# Designing a minibinder against a bacterial VCBS repeat-containing protein

The target is a bacterial VCBS repeat-containing protein, possibly a single domain of it.

Target sequence: MFSLGIDRALWHIWQEKPHAGPWSSWASLGGVLTSSPSSVDNSDGRLEVFARGTDNALWHIWQDKPHAGPWSSWTSLGGGITSDPAVFDNSDGRPEVFARGTDNALWHIWQEEPHAAPWSGWASLGGQITSDP

Starting binder sequence: LKERLFKAIREFFSKQPEKYKEGEKKLLNALDELFEKNGSVTKAEVFQAFFKKVPDADLKMAIEFIRMLYKVMN

Folding the sequences together gives this model.
Amino acid sequence: MFSLGIDRALWHIWQEKPHAGPWSSWASLGGVLTSSPSSVDNSDGRLEVFARGTDNALWHIWQDKPHAGPWSSWTSLGGGITSDPAVFDNSDGRPEVFARGTDNALWHIWQEEPHAAPWSGWASLGGQITSDP
Amino acid sequence: LKERLFKAIREFFSKQPEKYKEGEKKLLNALDELFEKNGSVTKAEVFQAFFKKVPDADLKMAIEFIRMLYKVMN
Repeated sequence: MFSLGIDRALWHIWQEKPHAGPWSSWASLGGVLTSSPSSVDNSDGRLEVFARGTDNALWHIWQDKPHAGPWSSWTSLGGGITSDPAVFDNSDGRPEVFARGTDNALWHIWQEEPHAAPWSGWASLGGQITSDP
Repeated sequence: LKERLFKAIREFFSKQPEKYKEGEKKLLNALDELFEKNGSVTKAEVFQAFFKKVPDADLKMAIEFIRMLYKVMN
């Protein structure tokens, strides 16, 4: 479970045992986030988290090994986003992230190959998405 | 696949405000045309049609539509 802390860093908590163990204490994964985080379980078992940074670009951090840390450093995927990112995993194991751009269209970026760099460039899907709830 | 997708789209819009009903109709017509021409559709083609036919969708609606597509077409 991932959350934005009052220090604007990513914080996480996990169950010590599958399905029913006690929860851990909250621990920081760092960063200075300007959006709610969005997470995906990669098909190889690595957790990955996406959020907007102070530069309004998309940033991500991931576990270096399946089902385990250590976590990577925060790394930029570029862009200029105006919404929380939403991440989905394609059936072939390539994560794909959606966010509103500065033109109020929905934009997406995806990993070109399962579990490996590089990521695509940002591409528009269109739309006129207002900030109104 | 077509029948499953269209059922899912109709169910999605049944839970949305009535103002989107015309957009739903336009979307289903556009996808029917794509199926007729190409024999299949991709998620990207469905996303693009959604935004062309439902241009006033808010962020929550768009993300939930995408979530539905991942559930149905993955």

All structures here are computer models, and every effect on binding is predicted from those models rather than measured.

## Mutant 1

The binder changes from I to L at position 63 and from N to D at position 74. Predicted binding is essentially unchanged, so the starting design remains the baseline, the best design so far. In binder helix 4, L63 rests against target A86 just as I63 does. At the binder's C-terminus, N74 hydrogen-bonds to the backbone of target D89 and S91 and lies against N90 and S91, whereas D74 keeps only the packing on S91. Those hydrogen bonds may be worth little, although the paired mutations could offset each other.

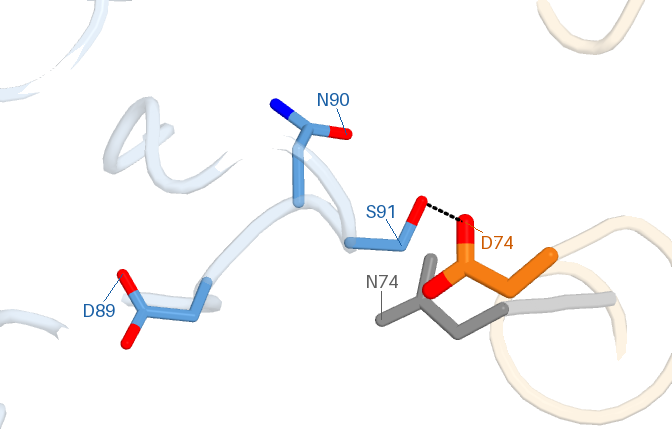
N to D at binder position 74 beside target D89, N90 and S91, with the old side chain gray, the new one orange and target residues blue. The close-ups each come from a single predicted structure, whose polar contacts are dashed; some don't hold up in repeat predictions, and the text doesn't count them.

## Mutant 2

With Y to F at position 70, in helix 4, predicted affinity rises. Binder Y70 lies against target F88, D89, N90 and F98 and hydrogen-bonds to E96. F70 gives up that bond but packs against all of these residues, and binder K43 gains a hydrogen bond to target N90. A hydroxyl must shed water to enter an interface, and here its bond may not repay that cost. F70 joins the baseline.

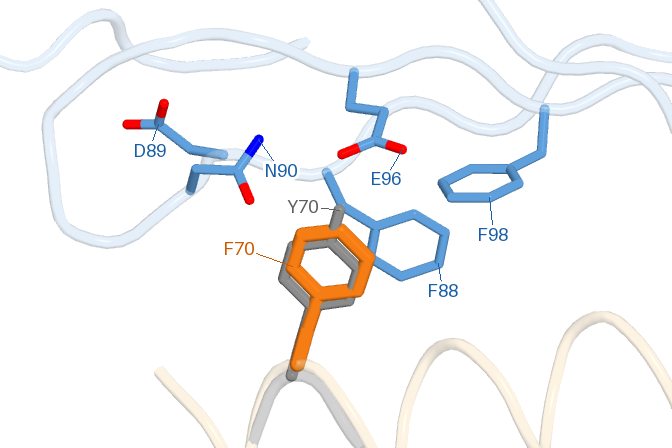
Y to F at binder position 70, with target F88, D89, N90, E96 and F98.

## Mutant 3

This mutant combines F to Y at position 51 with N to H at position 74. Predicted binding is reduced. In the baseline, binder F51 reaches from helix 3 to a largely nonpolar target patch formed by L106, L125, G126, G127 and I129. A hydroxyl might fit poorly there, and H74 might not reproduce the backbone hydrogen bonds of N74. The mutant cannot be placed reliably on the target, however, so both explanations are conjecture. Neither mutation is kept.

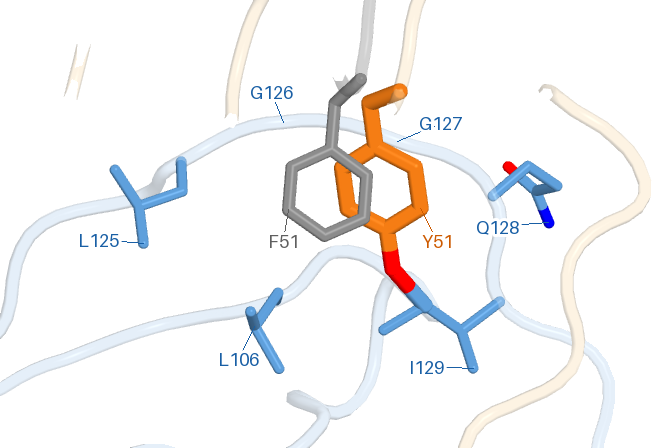
F to Y at binder position 51, with target L106, I129 and the stretch from L125 to Q128.

## Mutant 4

Predicted affinity falls with F to V at position 70. Of the target surface covered by the ring, binder V70 reaches only F88. Helix 3 is affected too: binder F47 trades target F98 for L106, and binder F51 loses target L125. Valine is probably too short to fill this site, and its β-branched shape is less favorable in a helix. The baseline keeps F70.

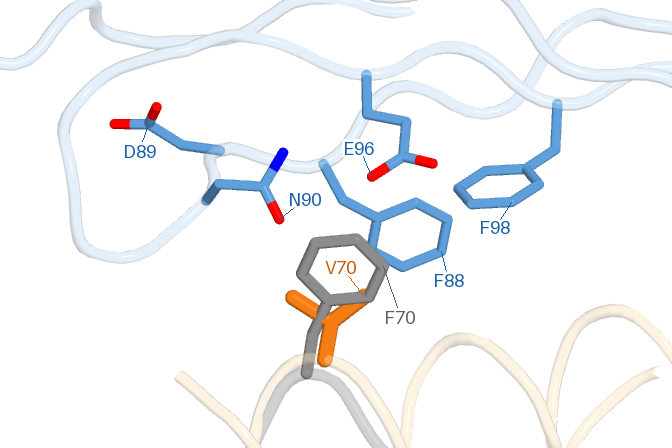
F to V at binder position 70, with target F88, D89, N90, E96 and F98.

## Mutant 5

Here the mutations are F to H at position 51 and N to Q at position 74, and predicted binding is reduced. Binder H51 stays against target G126 and G127 and hydrogen-bonds to the G127 backbone, but leaves L106, L125 and I129. Binder Q74 retains only packing on target S91. Elsewhere, binder K43 loses its bond to target N90, and binder F47 moves from target F98 to L106. Exchanging hydrophobic contact for a polar bond at position 51 is a plausible cause, though Q74 may contribute. The baseline stands.

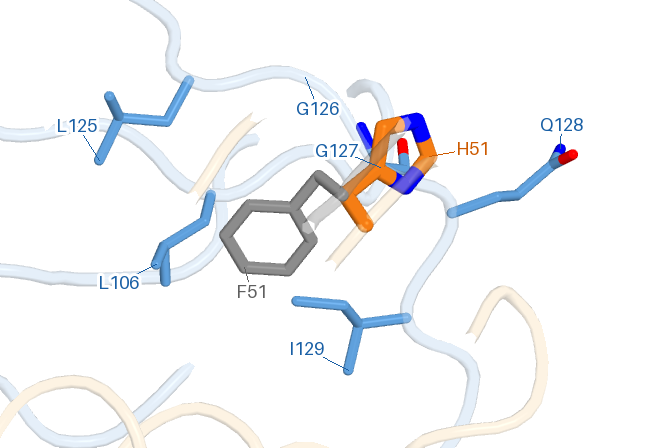
F to H at binder position 51, with target L106, L125, G126, G127 and I129.

## Mutant 6

Changing D to P at position 58, in the loop before helix 4, leaves predicted binding about the same. Binder D58 only grazes target I129 and S131, and P58 likewise skims I129, T130 and D132. The neighboring binder backbone gains hydrogen bonds, from L59 to the backbone of target T130 and from K60 to target D132. The loop appears to tolerate a rigid proline, but the new bonds bring no clear benefit, and P58 is not adopted.

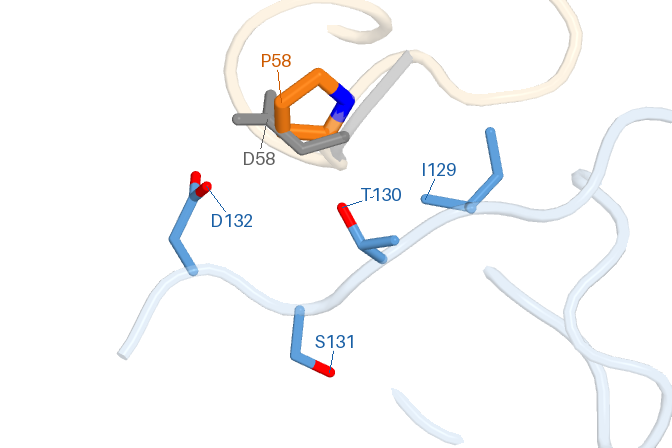
D to P at binder position 58, with target I129, T130, S131 and D132.

## Mutant 7

D to L at position 58 is paired with F to Y at position 70. Predicted affinity falls. Binder L58 settles against target T130, and the backbone bond between binder L59 and T130 appears again. Binder Y70 recovers its hydrogen bond to target E96. Since tyrosine fares worse than phenylalanine in the direct comparison of mutant 2, it is a likely contributor, while the effect of L58 is unresolved. Both mutations are dropped.

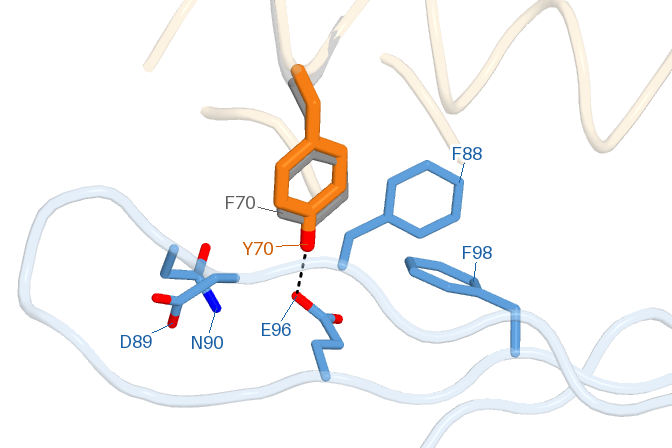
F to Y at binder position 70, with target F88, D89, N90, E96 and F98.

## Mutant 8

The binder takes K to Y at position 43 and D to T at position 58, and its predicted binding is reduced. In helix 3, K43 hydrogen-bonds to target N90, whereas Y43 packs against and hydrogen-bonds to target E96. Binder T58 makes the same glancing contacts as P58, with the same backbone bonds nearby. That resemblance casts suspicion on Y43, perhaps because a flexible, positive lysine better suits a region containing acidic target residues. Neither mutation is tested alone, and the baseline is retained.

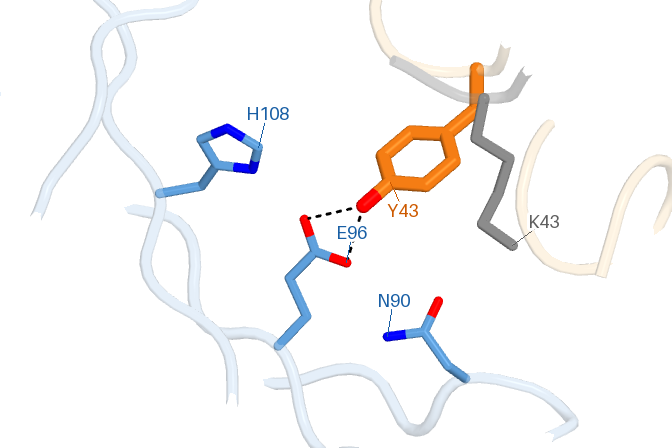
K to Y at binder position 43, with target N90, E96 and H108.

## Mutant 9

With F to I at position 70 and N to H at position 74, predicted affinity falls. Neither new side chain holds a consistent contact with the target. Binder K43, F47 and F51 also lose target N90, F98 and L106, respectively, while binder I63 picks up target F88 and binder I66 picks up target L125. The binder seems to shift as a whole, as might be expected if the ring at position 70 helps anchor it, although H74 could share responsibility. The mutant is set aside.

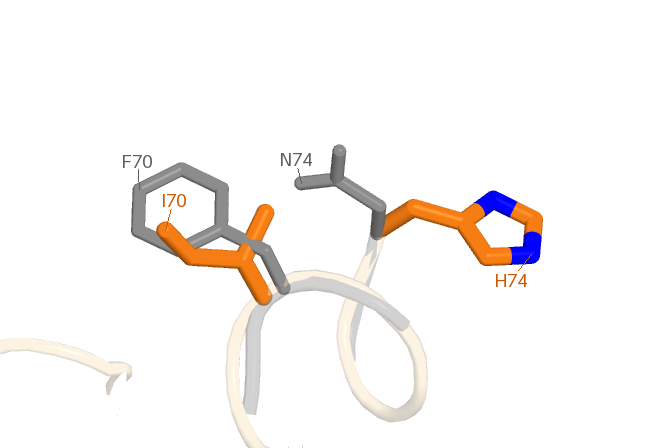
F to I at binder position 70 and N to H at position 74, with the old binder laid onto the new pose and no target residue near enough to draw.

## Mutant 10

Helix 3 receives F to L at position 47 and F to L at position 51. Predicted binding is greatly improved. Binder L51 covers the same target residues as F51: L106, L125, G126, G127 and I129. Binder L47 keeps target F98 but releases L125, which binder Q48 now contacts. So small a change in contacts does not explain so large a gain. One possibility is that leucines, still hydrophobic but less bulky, let the helix seat more comfortably. The credit belongs to the pair, and both enter the baseline.

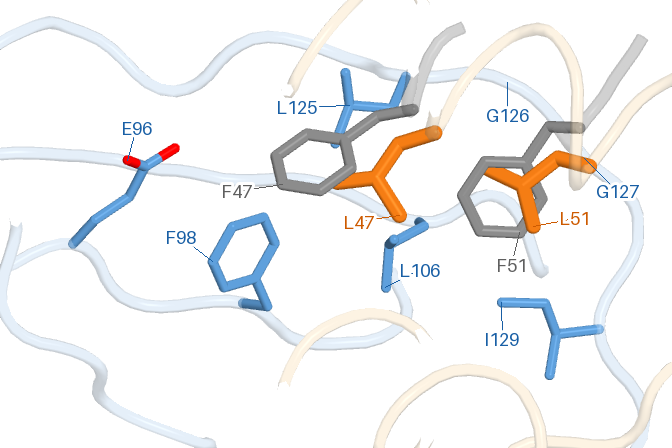
F to L at binder positions 47 and 51, with target F98, L106, L125, G126, G127 and I129.

## Mutant 11

Next come D to S at position 58 and A to V at position 62, and predicted affinity rises. In helix 4, binder A62 scarcely reaches target I129, whereas V62 packs against both L106 and I129, probably filling a hydrophobic gap. Binder S58 remains peripheral, but the backbone of binder A57 gains hydrogen bonds to target T130, and that of binder K60 bonds to target D132. Better packing, a better seated loop or removal of a negative charge near D132 could each contribute. Both mutations are carried forward.

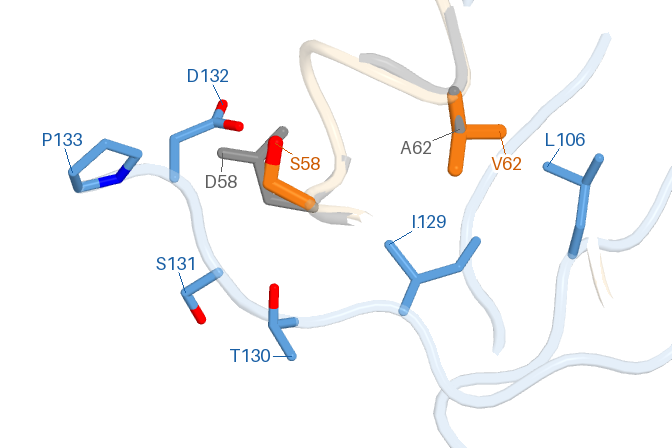
D to S at binder position 58 and A to V at position 62, with target L106 and residues I129 to P133.

## Mutant 12

A to I at position 44 accompanies L to F at position 47, both in helix 3. Predicted binding is reduced. Binder I44 packs on target L125, which A44 only brushes, and binder F47 contacts target F98 and L125, as L47 does in the current baseline. The contacts alone do not account for the loss. Extra bulk may crowd this face of the helix, which would agree with mutant 10. The baseline keeps A44 and L47.

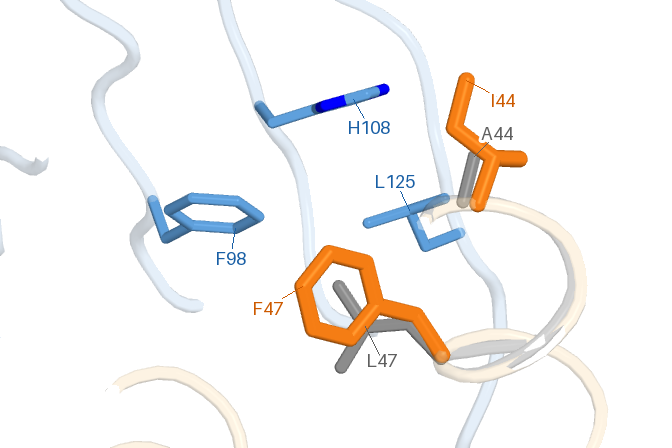
A to I at binder position 44 and L to F at position 47, with target F98, H108 and L125.

## Mutant 13

When helix 4 carries L to R at position 59 and I to L at position 63, predicted affinity falls. Binder R59 forms a salt bridge with target D132 and stays against S83, but loses the packing of L59 on I129 and its backbone bond to D132. Binder L63 contacts target F88 in place of A86. Because L63 appears tolerated in mutant 1, R59 is the likelier cause: a salt bridge may not compensate for uncovering hydrophobic I129. Neither mutation is retained.

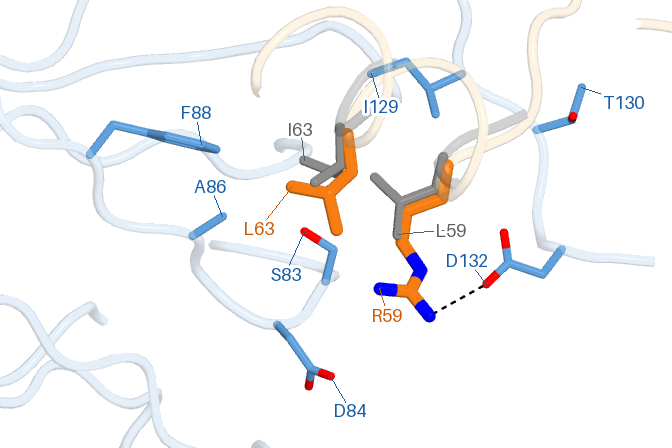
L to R at binder position 59 and I to L at position 63, with target S83, A86, F88, I129 and D132.

## Mutant 14

This mutant has I to V at position 66 and F to L at position 70, both in helix 4. Predicted binding is sharply reduced. Binder V66 keeps target F88 and F98 but no longer reaches L106, and binder L70 touches only F88. Although binder L51 gains target I129, hydrogen bonds disappear between binder A57 and target T130 and between binder N74 and target D89. Shrinking adjacent side chains on one helix face probably leaves the interface underpacked. The baseline stays as it is.

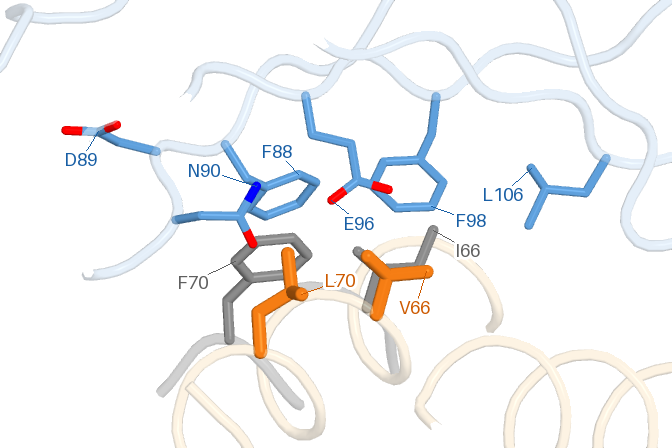
I to V at binder position 66 and F to L at position 70, with target F88, D89, N90, E96, F98 and L106.

## Mutant 15

After L to Y at position 59, predicted affinity holds roughly steady. Binder Y59 preserves the packing on target S83 and I129 and the backbone bonds to T130 and D132. It also reaches target D84, A99 and R100, and hydrogen-bonds to S83 and the backbone of D84 and F98. Binder L51 gains target I129 as well. The cost of removing water from these polar groups may cancel the value of the added contacts. L59 stays in the baseline.

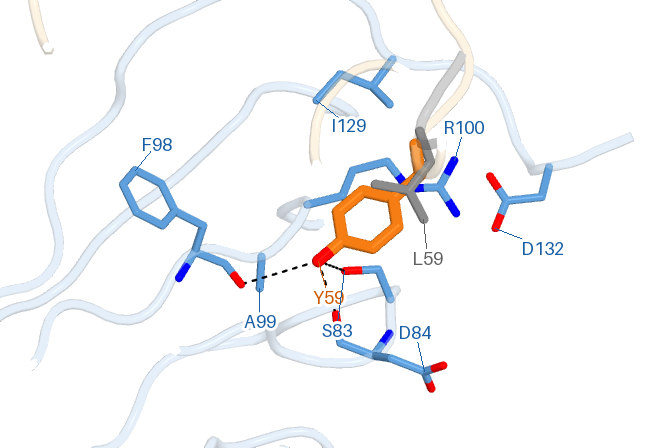
L to Y at binder position 59, with target S83, D84, F98, A99, R100 and I129.

## Mutant 16

The mutations are P to R at position 55 and R to S at position 67. Predicted binding is effectively unchanged. In the binder loop, P55 barely meets target Q128, and R55 finds no lasting partner. In helix 4, S67 still touches target F88, suggesting that the length and charge of R67 are dispensable. The baseline is not replaced.

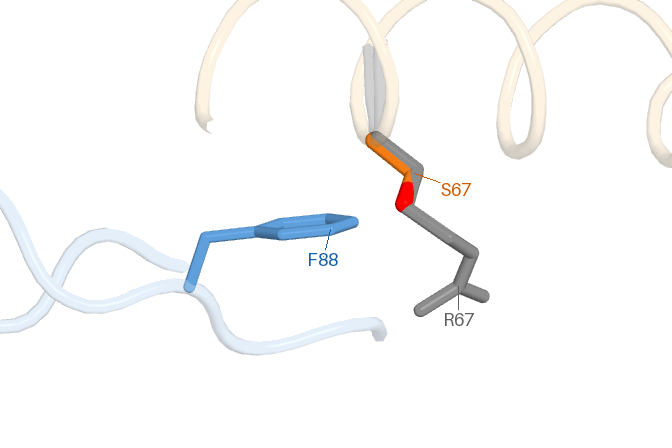
R to S at binder position 67, with target F88.

## The resulting design

The best design is mutant 11. It carries F to L at positions 47 and 51, D to S at position 58, A to V at position 62 and Y to F at position 70. Its predicted binding is greatly improved over the starting design, and its interface is modelled with confidence.

Final binder sequence: LKERLFKAIREFFSKQPEKYKEGEKKLLNALDELFEKNGSVTKAEVLQAFLKKVPDASLKMVIEFIRMLFKVMN

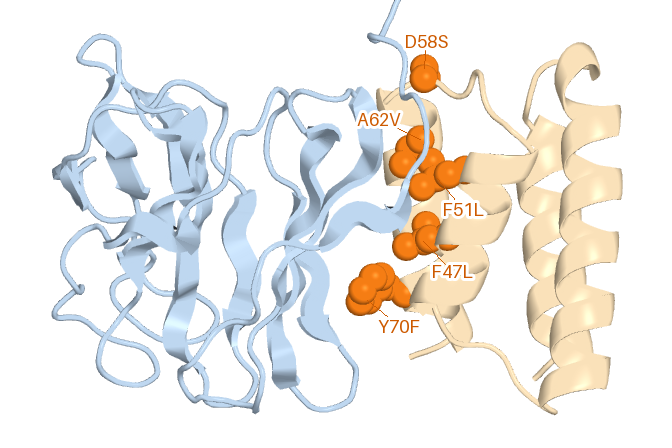
The final complex, with the target pale blue, the binder pale orange and side chains that differ from the start as orange spheres.

## What the target wants from a binder

The predictions favor closely fitted hydrophobic side chains from binder helices 3 and 4 over target F88, F98, L106, L125 and I129. On helix 3, they favor leucines at positions 47 and 51 together. On helix 4, they favor phenylalanine at position 70, supported by I66 and V62, although the evidence for these last two comes from paired mutations. Binder position 59 accepts leucine or tyrosine, both of which cover target I129.

Polar contacts frame this core: binder K43 bonds to target N90, binder N74 to the backbone of target D89 and S91, and the binder backbone at positions 57, 59 and 60 to target T130 and D132. Binder positions 55 and 67 appear permissive, and position 58 accommodates serine or proline.

The predictions argue against tyrosine or a smaller aliphatic residue at binder position 70. Less directly, they disfavor polar rings at position 51, added bulk at positions 44 and 47, tyrosine at position 43 and arginine at position 59. Extra hydrogen bonds or a salt bridge do not reliably raise predicted affinity, especially when they come at the expense of hydrophobic packing.